# Mutating a minibinder against a bacterial cupin domain

The starting design was a 91-residue minibinder that held the C-terminal tail of its target, a bacterial Cupin 2 conserved barrel domain-containing protein. All structures and binding effects described here were computed, and none came from measurement.

Target sequence: MQHSKPAPVFTDNRGSITDILAKVPLDAVTIIRSNKGVVRGNHYHKNTVQWIYLQSGRLKSLTQTGDAPVVAGILEPGDLLLTEALEKHAIIALEDSEFFVFTHGPRGGDGYEDDTYPLEIPLEAVEIKLQA

Starting design: GSPALDLLRRAFELMYPRLNEKQRKVLEKAYKKAEKKVKEAEAKGEEDKPVMVFVYYKDSDEAFAFLFEVYRDENGRPVVVLRLPYIDPHV

This is the structural model for those sequences.
Amino acid sequence: MQHSKPAPVFTDNRGSITDILAKVPLDAVTIIRSNKGVVRGNHYHKNTVQWIYLQSGRLKSLTQTGDAPVVAGILEPGDLLLTEALEKHAIIALEDSEFFVFTHGPRGGDGYEDDTYPLEIPLEAVEIKLQA
Amino acid sequence: GSPALDLLRRAFELMYPRLNEKQRKVLEKAYKKAEKKVKEAEAKGEEDKPVMVFVYYKDSDEAFAFLFEVYRDENGRPVVVLRLPYIDPHV
């Protein structure tokens, strides 16, 4: 997980210009609105790389690579989160939130769902129940 | 082997990577206690009685607990539940 806040590349009395991403191959840009408390993700992708840019609201991110500890982060408006291929992730809306997802790899049509591997146990789960 | 002990180990293995070092040590303690109690119940032929283990931890920065439950469902099959109960870290 890489978490950053893109800075303005130019600012004057008219306002500012910020490049969220530059020189990065992208296949899709998606806008998502999550109501407070909604969890999205709880999966990983083999080939798809995503950048999540928070426009409004507040998100909690949970990520895990391999067997490493789960990493938690808080996204504020203007923050950018990279979720890499093979990185397990979940995004929890702490407030009503709007965010953009910039994607390199399969997205749109059937390709994204074919490259999406759900987790048996959600990253935010506080209970594990198993039976034979 | 023991299906209940296998499920107990799997629950431990699924939770363990999600924890920090302090939580891992407490989970290890809870797991060892649960393992011992399940083994004792099986040795006595008391597999149909539920096993519960609760291990609480608190210091100046945080508080948390682990709960293991091992019981049998309506079909006599083992069920394992491992919980990390939400506890205010400043209690």

The binder's third strand ran alongside the target's last strand, with binder Val80, Leu82 and Leu84 making backbone hydrogen bonds to target Leu130, Ile128 and Val126, respectively. From the binder's first helix, Leu7, Arg10, Leu14 and Met15 covered target Ile128 and Leu130. On the other face of the paired strands, binder Val79 and Val81 lay against target Lys129, and binder Arg83 formed a salt bridge with target Glu127.

A script chose the mutations, all of which were in the binder. Each mutant was built on and compared with the best design so far, called the template.

Mutant 1. R18N changed an arginine in the first helix that rested against target Val70 and hydrogen-bonded to the backbone of target Pro122, Leu123 and Ala125. This variant was predicted to be a weaker binder than the template and was dropped. It could not be placed reliably on the target. Arginine can donate hydrogen bonds to several carbonyls at the end of a long side chain, and asparagine was probably too short to reach that loop.

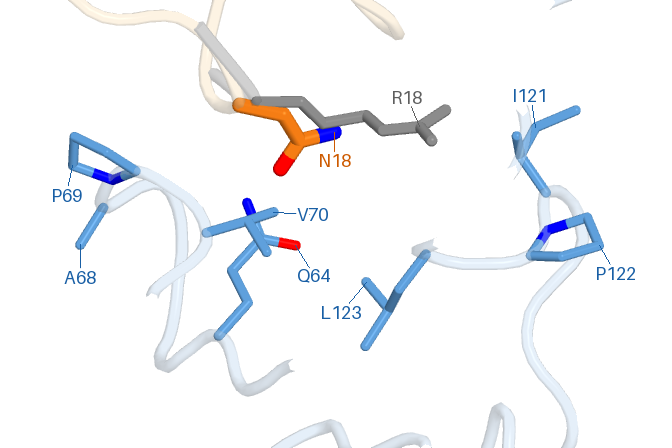
R18N near target Val70, Pro122 and Leu123, with the old side chain in gray, the new one in orange and target residues in blue. Dashes in these pictures mark polar contacts in a single prediction; some don't hold up in repeat predictions, and the text doesn't count them.

Mutant 2. E21K, L67N and L84F were made together. Glu21 in the second helix and Leu67 in the second strand had no lasting contact with the target, while Leu84 paired through its backbone with target Val126. For this combination, predicted binding was higher, and it became the template. Asn67 hydrogen-bonded to the backbone of target Glu120, Phe84 kept the pairing and added packing against Val126, and Lys21 made no steady contact. Binder Phe54 and Tyr56 also settled against target residues 118 to 120, although binder Arg10 lost touch with target Leu130. A better grip on the loop preceding the target's last strand was a likely reason, but no single mutation could be credited.

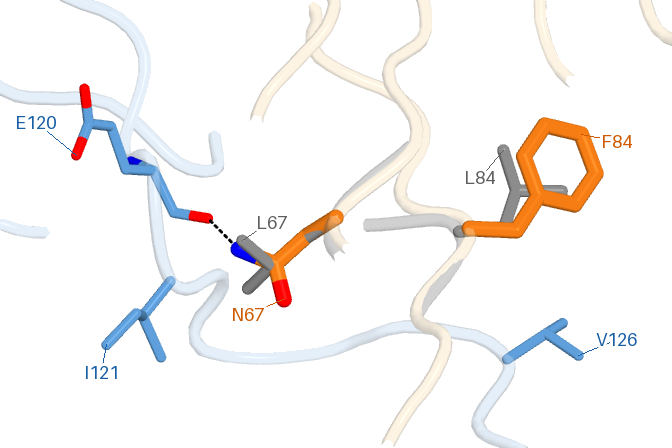
L84F and L67N with target Glu120, Ile121 and Val126.

Mutant 3. E69Q removed the charge from a second-strand glutamate that had no regular contact with the target. Introducing it brought a large decline in predicted binding, so the template stayed. No dependable bound structure emerged, and the contacts did not explain why. The glutamate may have mattered within the binder's own fold.

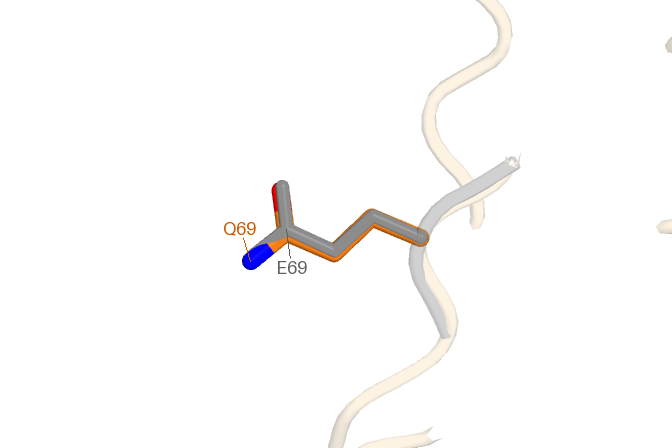
E69Q, with no target residue close enough to be drawn.

Mutant 4. L7V shortened a helix residue that lay against target Leu130 and Gln131. R83Y replaced the arginine that touched target Pro122 and formed the salt bridge with Glu127. Given these two mutations, the model expected greatly diminished binding, and neither was kept. The mutant's position on the target was uncertain. Tyrosine lacks the charge for a salt bridge, and valine has less reach than leucine and suits a helix less well, so either could have been responsible.

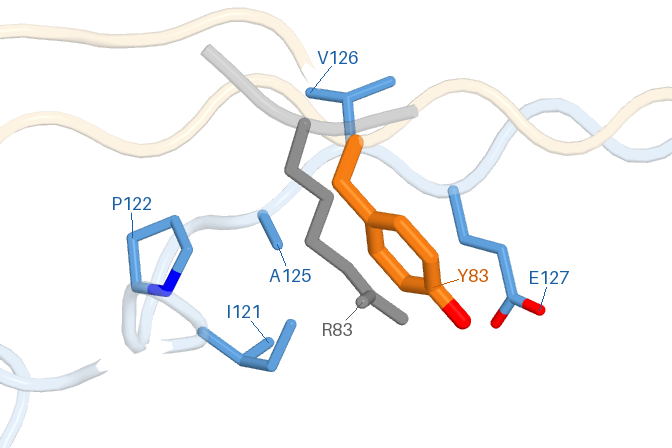
R83Y with target Ile121, Pro122 and Glu127.

Mutant 5. V80I, R83D and V91S altered the strand residue paired with target Leu130, the partner of target Glu127, and the binder's last residue. In the template, Val91 lay against target Arg40, with backbone hydrogen bonds to target His43, His45, His89 and Tyr112. The mutant was classed as strongly affinity-reducing in the prediction and was discarded. It had no trustworthy placement. Aspartate at 83 would have put a negative charge beside Glu127, a plausible cost, though the effects of the three mutations could not be separated.

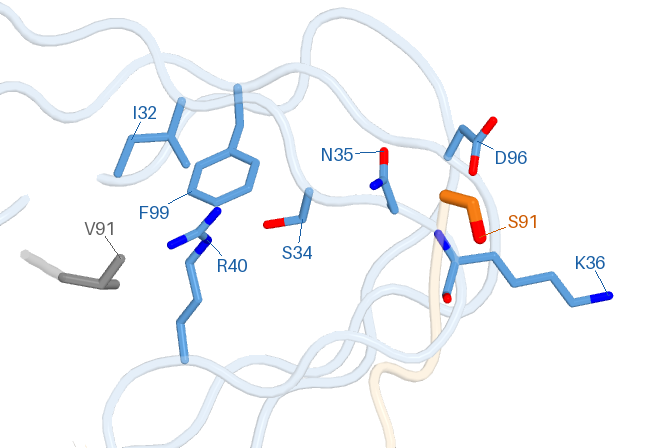
V91S with target residues including Ile32, Arg40 and Phe99.

Mutant 6. A11V enlarged a helix residue that only grazed target Ile128 and Leu130, and R83M swapped the arginine facing target Glu127 for a long, neutral side chain. This variant was predicted to be a much weaker binder than the template and was set aside. Its binding mode was unresolved. Valine may have crowded the helix against the target's strand, and methionine could not have kept the salt bridge. Mutants 4, 5 and 6 all lacked Arg83, which suggested that its charge mattered, but each carried other mutations too.

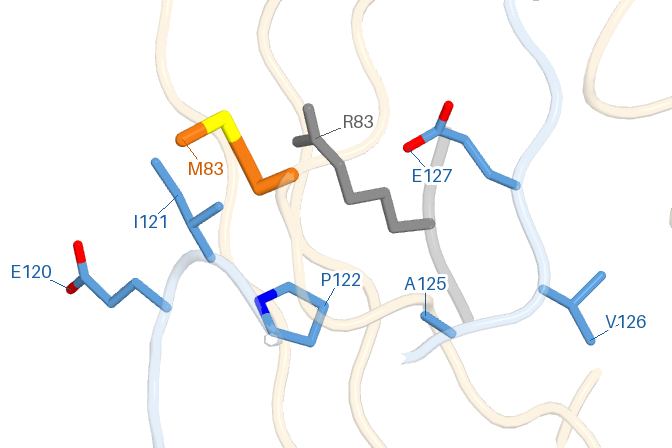
R83M with target Ile121, Pro122 and Glu127.

Mutant 7. A65G changed a second-strand residue with no persistent target contact, and I87Y changed a third-strand residue that rested on target Pro118. For this pair, modelled binding was higher, and both entered the template. Tyr87 kept Pro118, added packing against target Asn42 and Leu119, and hydrogen-bonded to the Leu119 backbone. Gly65 still made no steady contact, and binder Phe54 lost its contact with Leu119. A broad ring with a polar tip seemed well suited to spanning the two target loops, though the glycine may also have contributed.

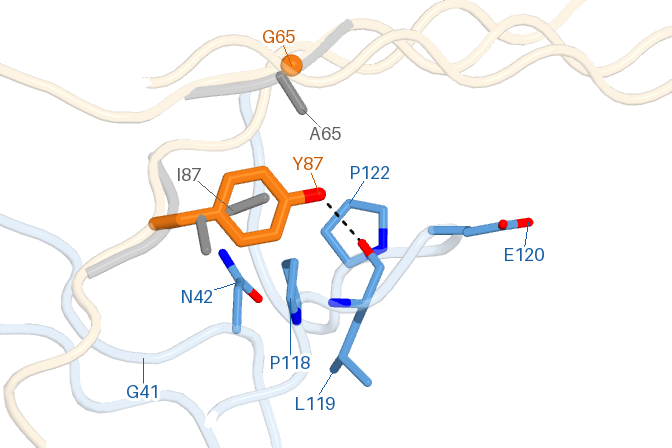
I87Y and A65G with target residues including Asn42, Pro118 and Leu119.

Mutant 8. D73S shortened a second-strand aspartate that hydrogen-bonded to target Gln131. Introducing it produced essentially no shift in predicted binding, and the template was retained. Ser73 only brushed Gln131, and binder Arg83 no longer packed against target Glu127. The hydrogen bond was probably worth little, as is common at the edge of an interface, where water can substitute for a partner.

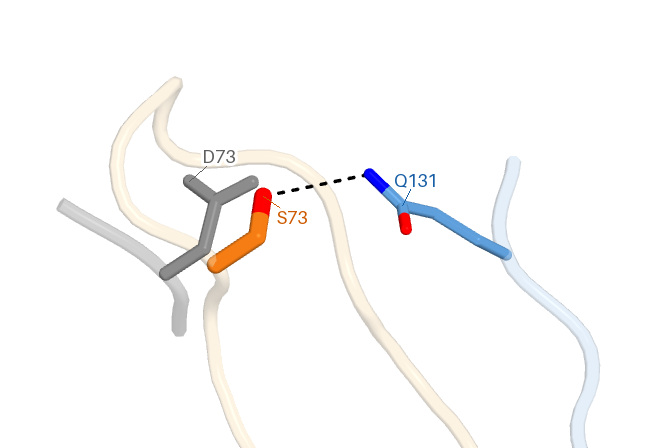
D73S beside target Gln131.

Mutant 9. V91E put an acidic side chain on the binder's last residue, where valine touched target Arg40 and made backbone hydrogen bonds to target His43, His89 and Tyr112. Given this mutation, the model expected sharply diminished binding, and it was not carried forward. No convincing complex was obtained. Despite the nearby arginine, a longer, charged side chain was probably hard to accommodate there, particularly on a residue that already carried the terminal carboxylate.

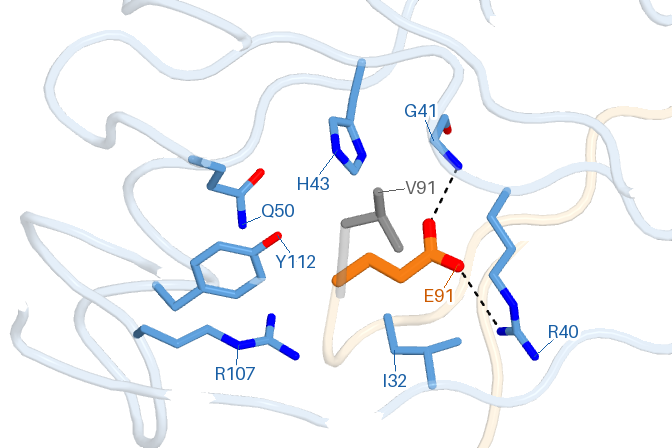
V91E with target residues including Arg40, His43 and Tyr112.

Mutant 10. Y56S, F84A and P89V were combined. Tyr56 in the first strand lay against target Pro118, and Phe84 both paired with and packed against target Val126. Pro89, in the binder's tail, touched target Thr116 and made a backbone hydrogen bond to target Tyr112. The predicted classification was strongly affinity-reducing, and the template stood. The mutant could not be positioned with confidence. Removing two aromatic rings and a backbone-stiffening proline could have cost both packing and shape, in unknown proportions.

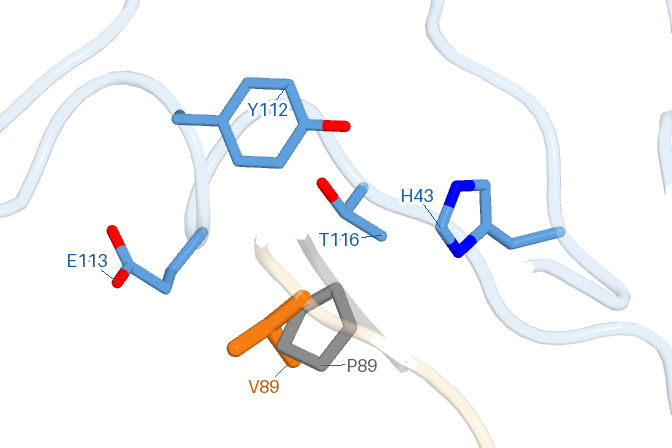
P89V with target His43, Tyr112, Glu113 and Thr116.

Mutant 11. N67L and Y87I restored two starting residues. Asn67 had hydrogen-bonded to the backbone of target Glu120, and Tyr87 to that of target Leu119 while also touching target Asn42 and Pro118. This variant was predicted to be a far weaker binder than the template, so Asn67 and Tyr87 stayed. Its placement was unreliable. Neither leucine nor isoleucine can make a side-chain hydrogen bond, which supported the idea that these links to the loop were useful, without showing which mattered more.

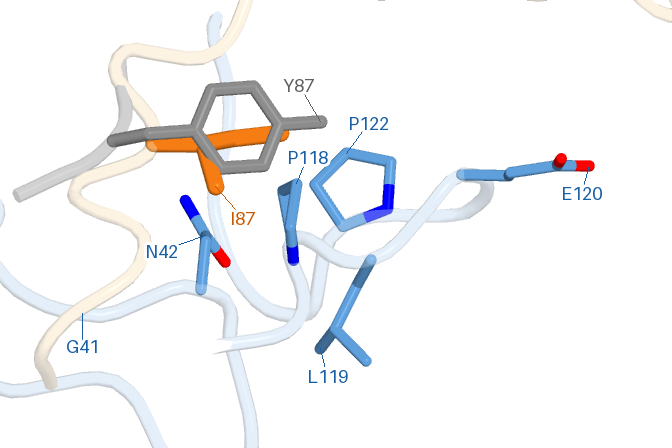
Y87I with target residues including Asn42, Pro118 and Leu119.

Mutant 12. D48V replaced a loop aspartate that had no consistent contact with the target. For this mutation, computed binding was higher, and the mutant became the template. Val48 made no steady contact either, and the only change noted elsewhere was that binder Arg83 stopped packing against target Glu127. The contacts did not account for the gain, which may have come from the loop's conformation or the binder's overall charge.

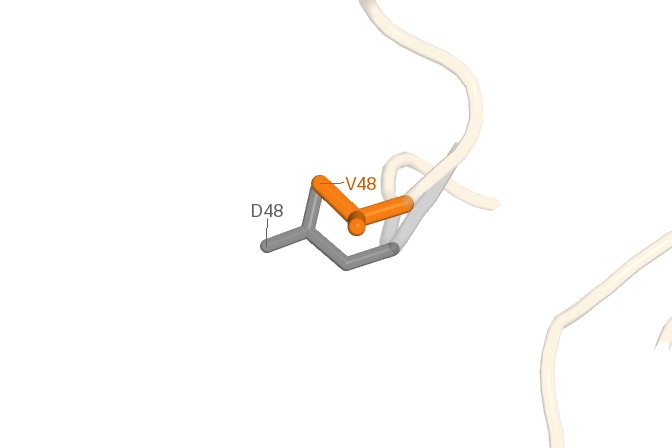
D48V, with no target residue near enough to be shown.

Mutant 13. P85G and Y86F changed neighbors in the third strand. Pro85 sat against target Pro122 and Ala125, and Tyr86 made a backbone hydrogen bond to target Asn42. Introducing the pair gave an improvement in predicted binding, and both were carried forward. Gly85 only skimmed the target, while Phe86 kept the hydrogen bond. Elsewhere, binder Met15, Met52 and Phe54 gained packing against target Val126, Ile121 and Leu119, respectively. Removing the rigid proline may have let the target's loop settle more closely onto the binder, though the loss of the tyrosine hydroxyl could also have helped.

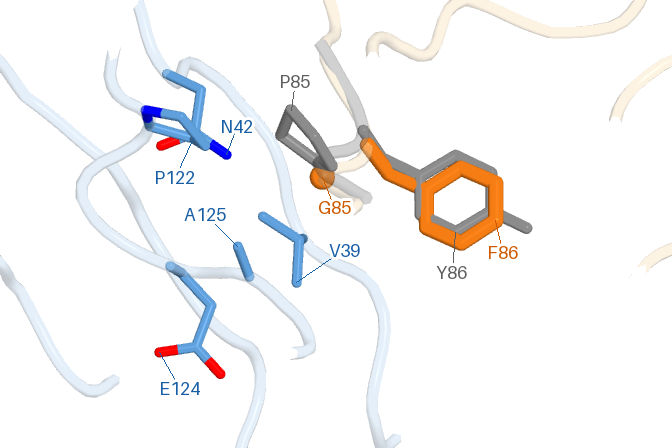
P85G and Y86F with target residues including Asn42, Pro122 and Ala125.

Mutant 14. Y56L exchanged the first-strand aromatic residue that touched target Pro118 for an aliphatic one. Given this mutation, the model expected improved binding, and it joined the template. Leu56 still lay against Pro118, and binder Phe84 picked up packing against target Val126 again. The site apparently needed no ring or hydroxyl, and a more compact nonpolar side chain may have fitted the proline better.

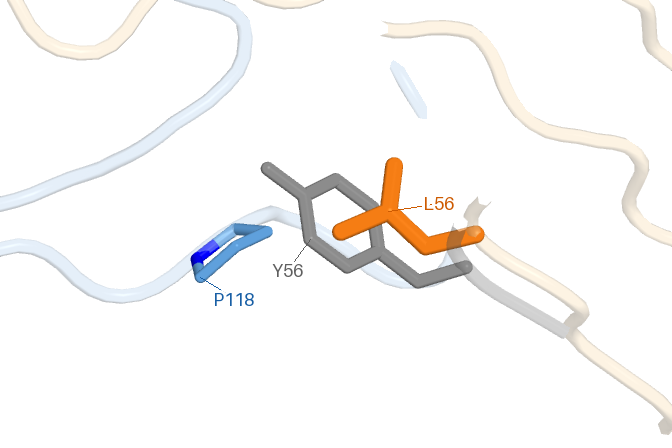
Y56L beside target Pro118.

Mutant 15. V91T placed a hydroxyl on the last residue, whose valine lay against target Arg40 and Phe99 and made backbone hydrogen bonds to target His43, His45 and His89. The mutant was classed as affinity-neutral in the prediction, so valine was kept. The tail rearranged, and Thr91 only grazed target Glu113. Binder His90 gained packing and a hydrogen bond with Glu113, while binder Asp88 lost its salt bridge to target Arg40 and changed how it bonded to target Gly41. The new contacts may have offset the old. Unlike glutamate, a neutral residue of valine's size was tolerated.

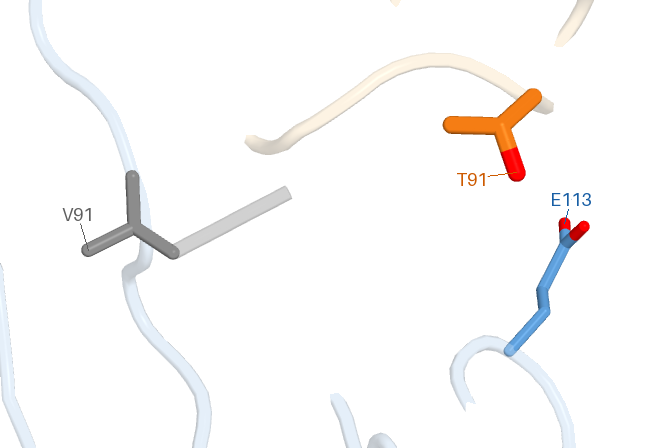
V91T beside target Glu113.

Mutant 16. K39R exchanged one positive side chain for another in the second helix, at a position with no sustained target contact. This variant was predicted to bind about as well as the template and was not adopted. Arg39 made no steady contact either, as might be expected of a conservative change away from the interface.

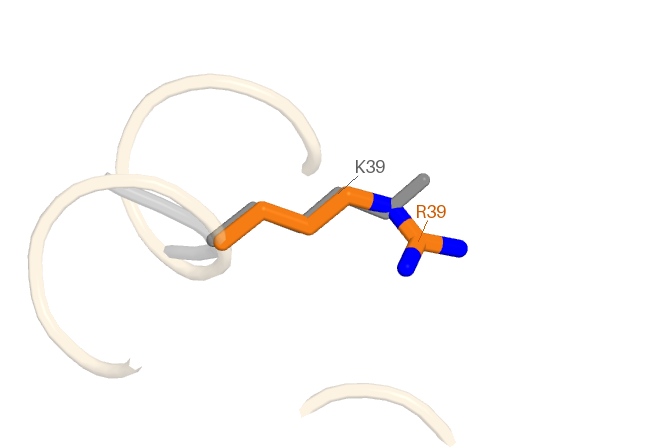
K39R, with no target residue within drawing range.

The best design overall was mutant 14, which carried E21K, D48V, Y56L, A65G, L67N, L84F, P85G, Y86F and I87Y. It was predicted to bind far better than the starting design, and its interface was modelled with confidence.

Final design: GSPALDLLRRAFELMYPRLNKKQRKVLEKAYKKAEKKVKEAEAKGEEVKPVMVFVLYKDSDEAFGFNFEVYRDENGRPVVVLRFGFYDPHV

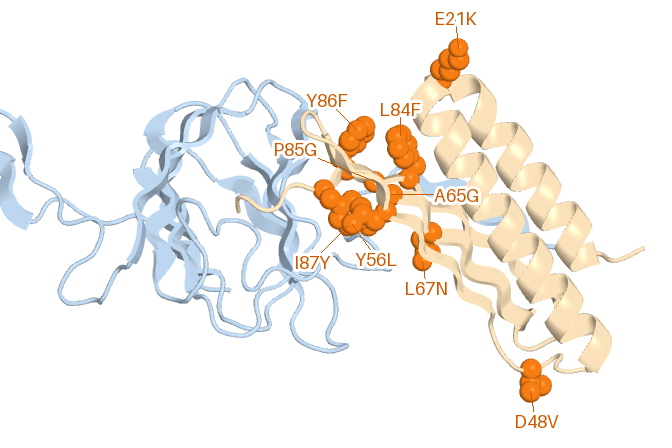
The whole final complex, with the target in pale blue, the binder in pale orange and the side chains that differ from the start as orange spheres.

Against this target, the predictions favored a binder strand paired with the target's last strand through the backbone of binder positions 78, 80, 82 and 84. Nonpolar side chains at binder 7, 14, 15 and 84 covered target Val126, Ile128 and Leu130. Arginine was preferred at binder 83, opposite target Glu127, although it was never changed alone. Arginine also fared better than asparagine at binder 18, even though it made no steady contact in the final complex.

The favored designs also gripped target residues 118 to 121. They used nonpolar packing from binder Met52, Phe54 and Leu56, and hydrogen bonds from binder Asn67 and Tyr87 to the loop's backbone, with glycine at 85 and phenylalanine at 86. In the binder's tail, Asp88 paired with target Arg40, and a small neutral residue, valine or threonine, suited position 91.

The predictions argued against glutamate at binder 91, against removing the positive charge at 83, against aliphatic residues at both 67 and 87, and against changing 56, 84 and 89 to serine, alanine and valine together. They also favored keeping binder Glu69 and choosing valine at 48, two preferences that contacts with the target did not explain.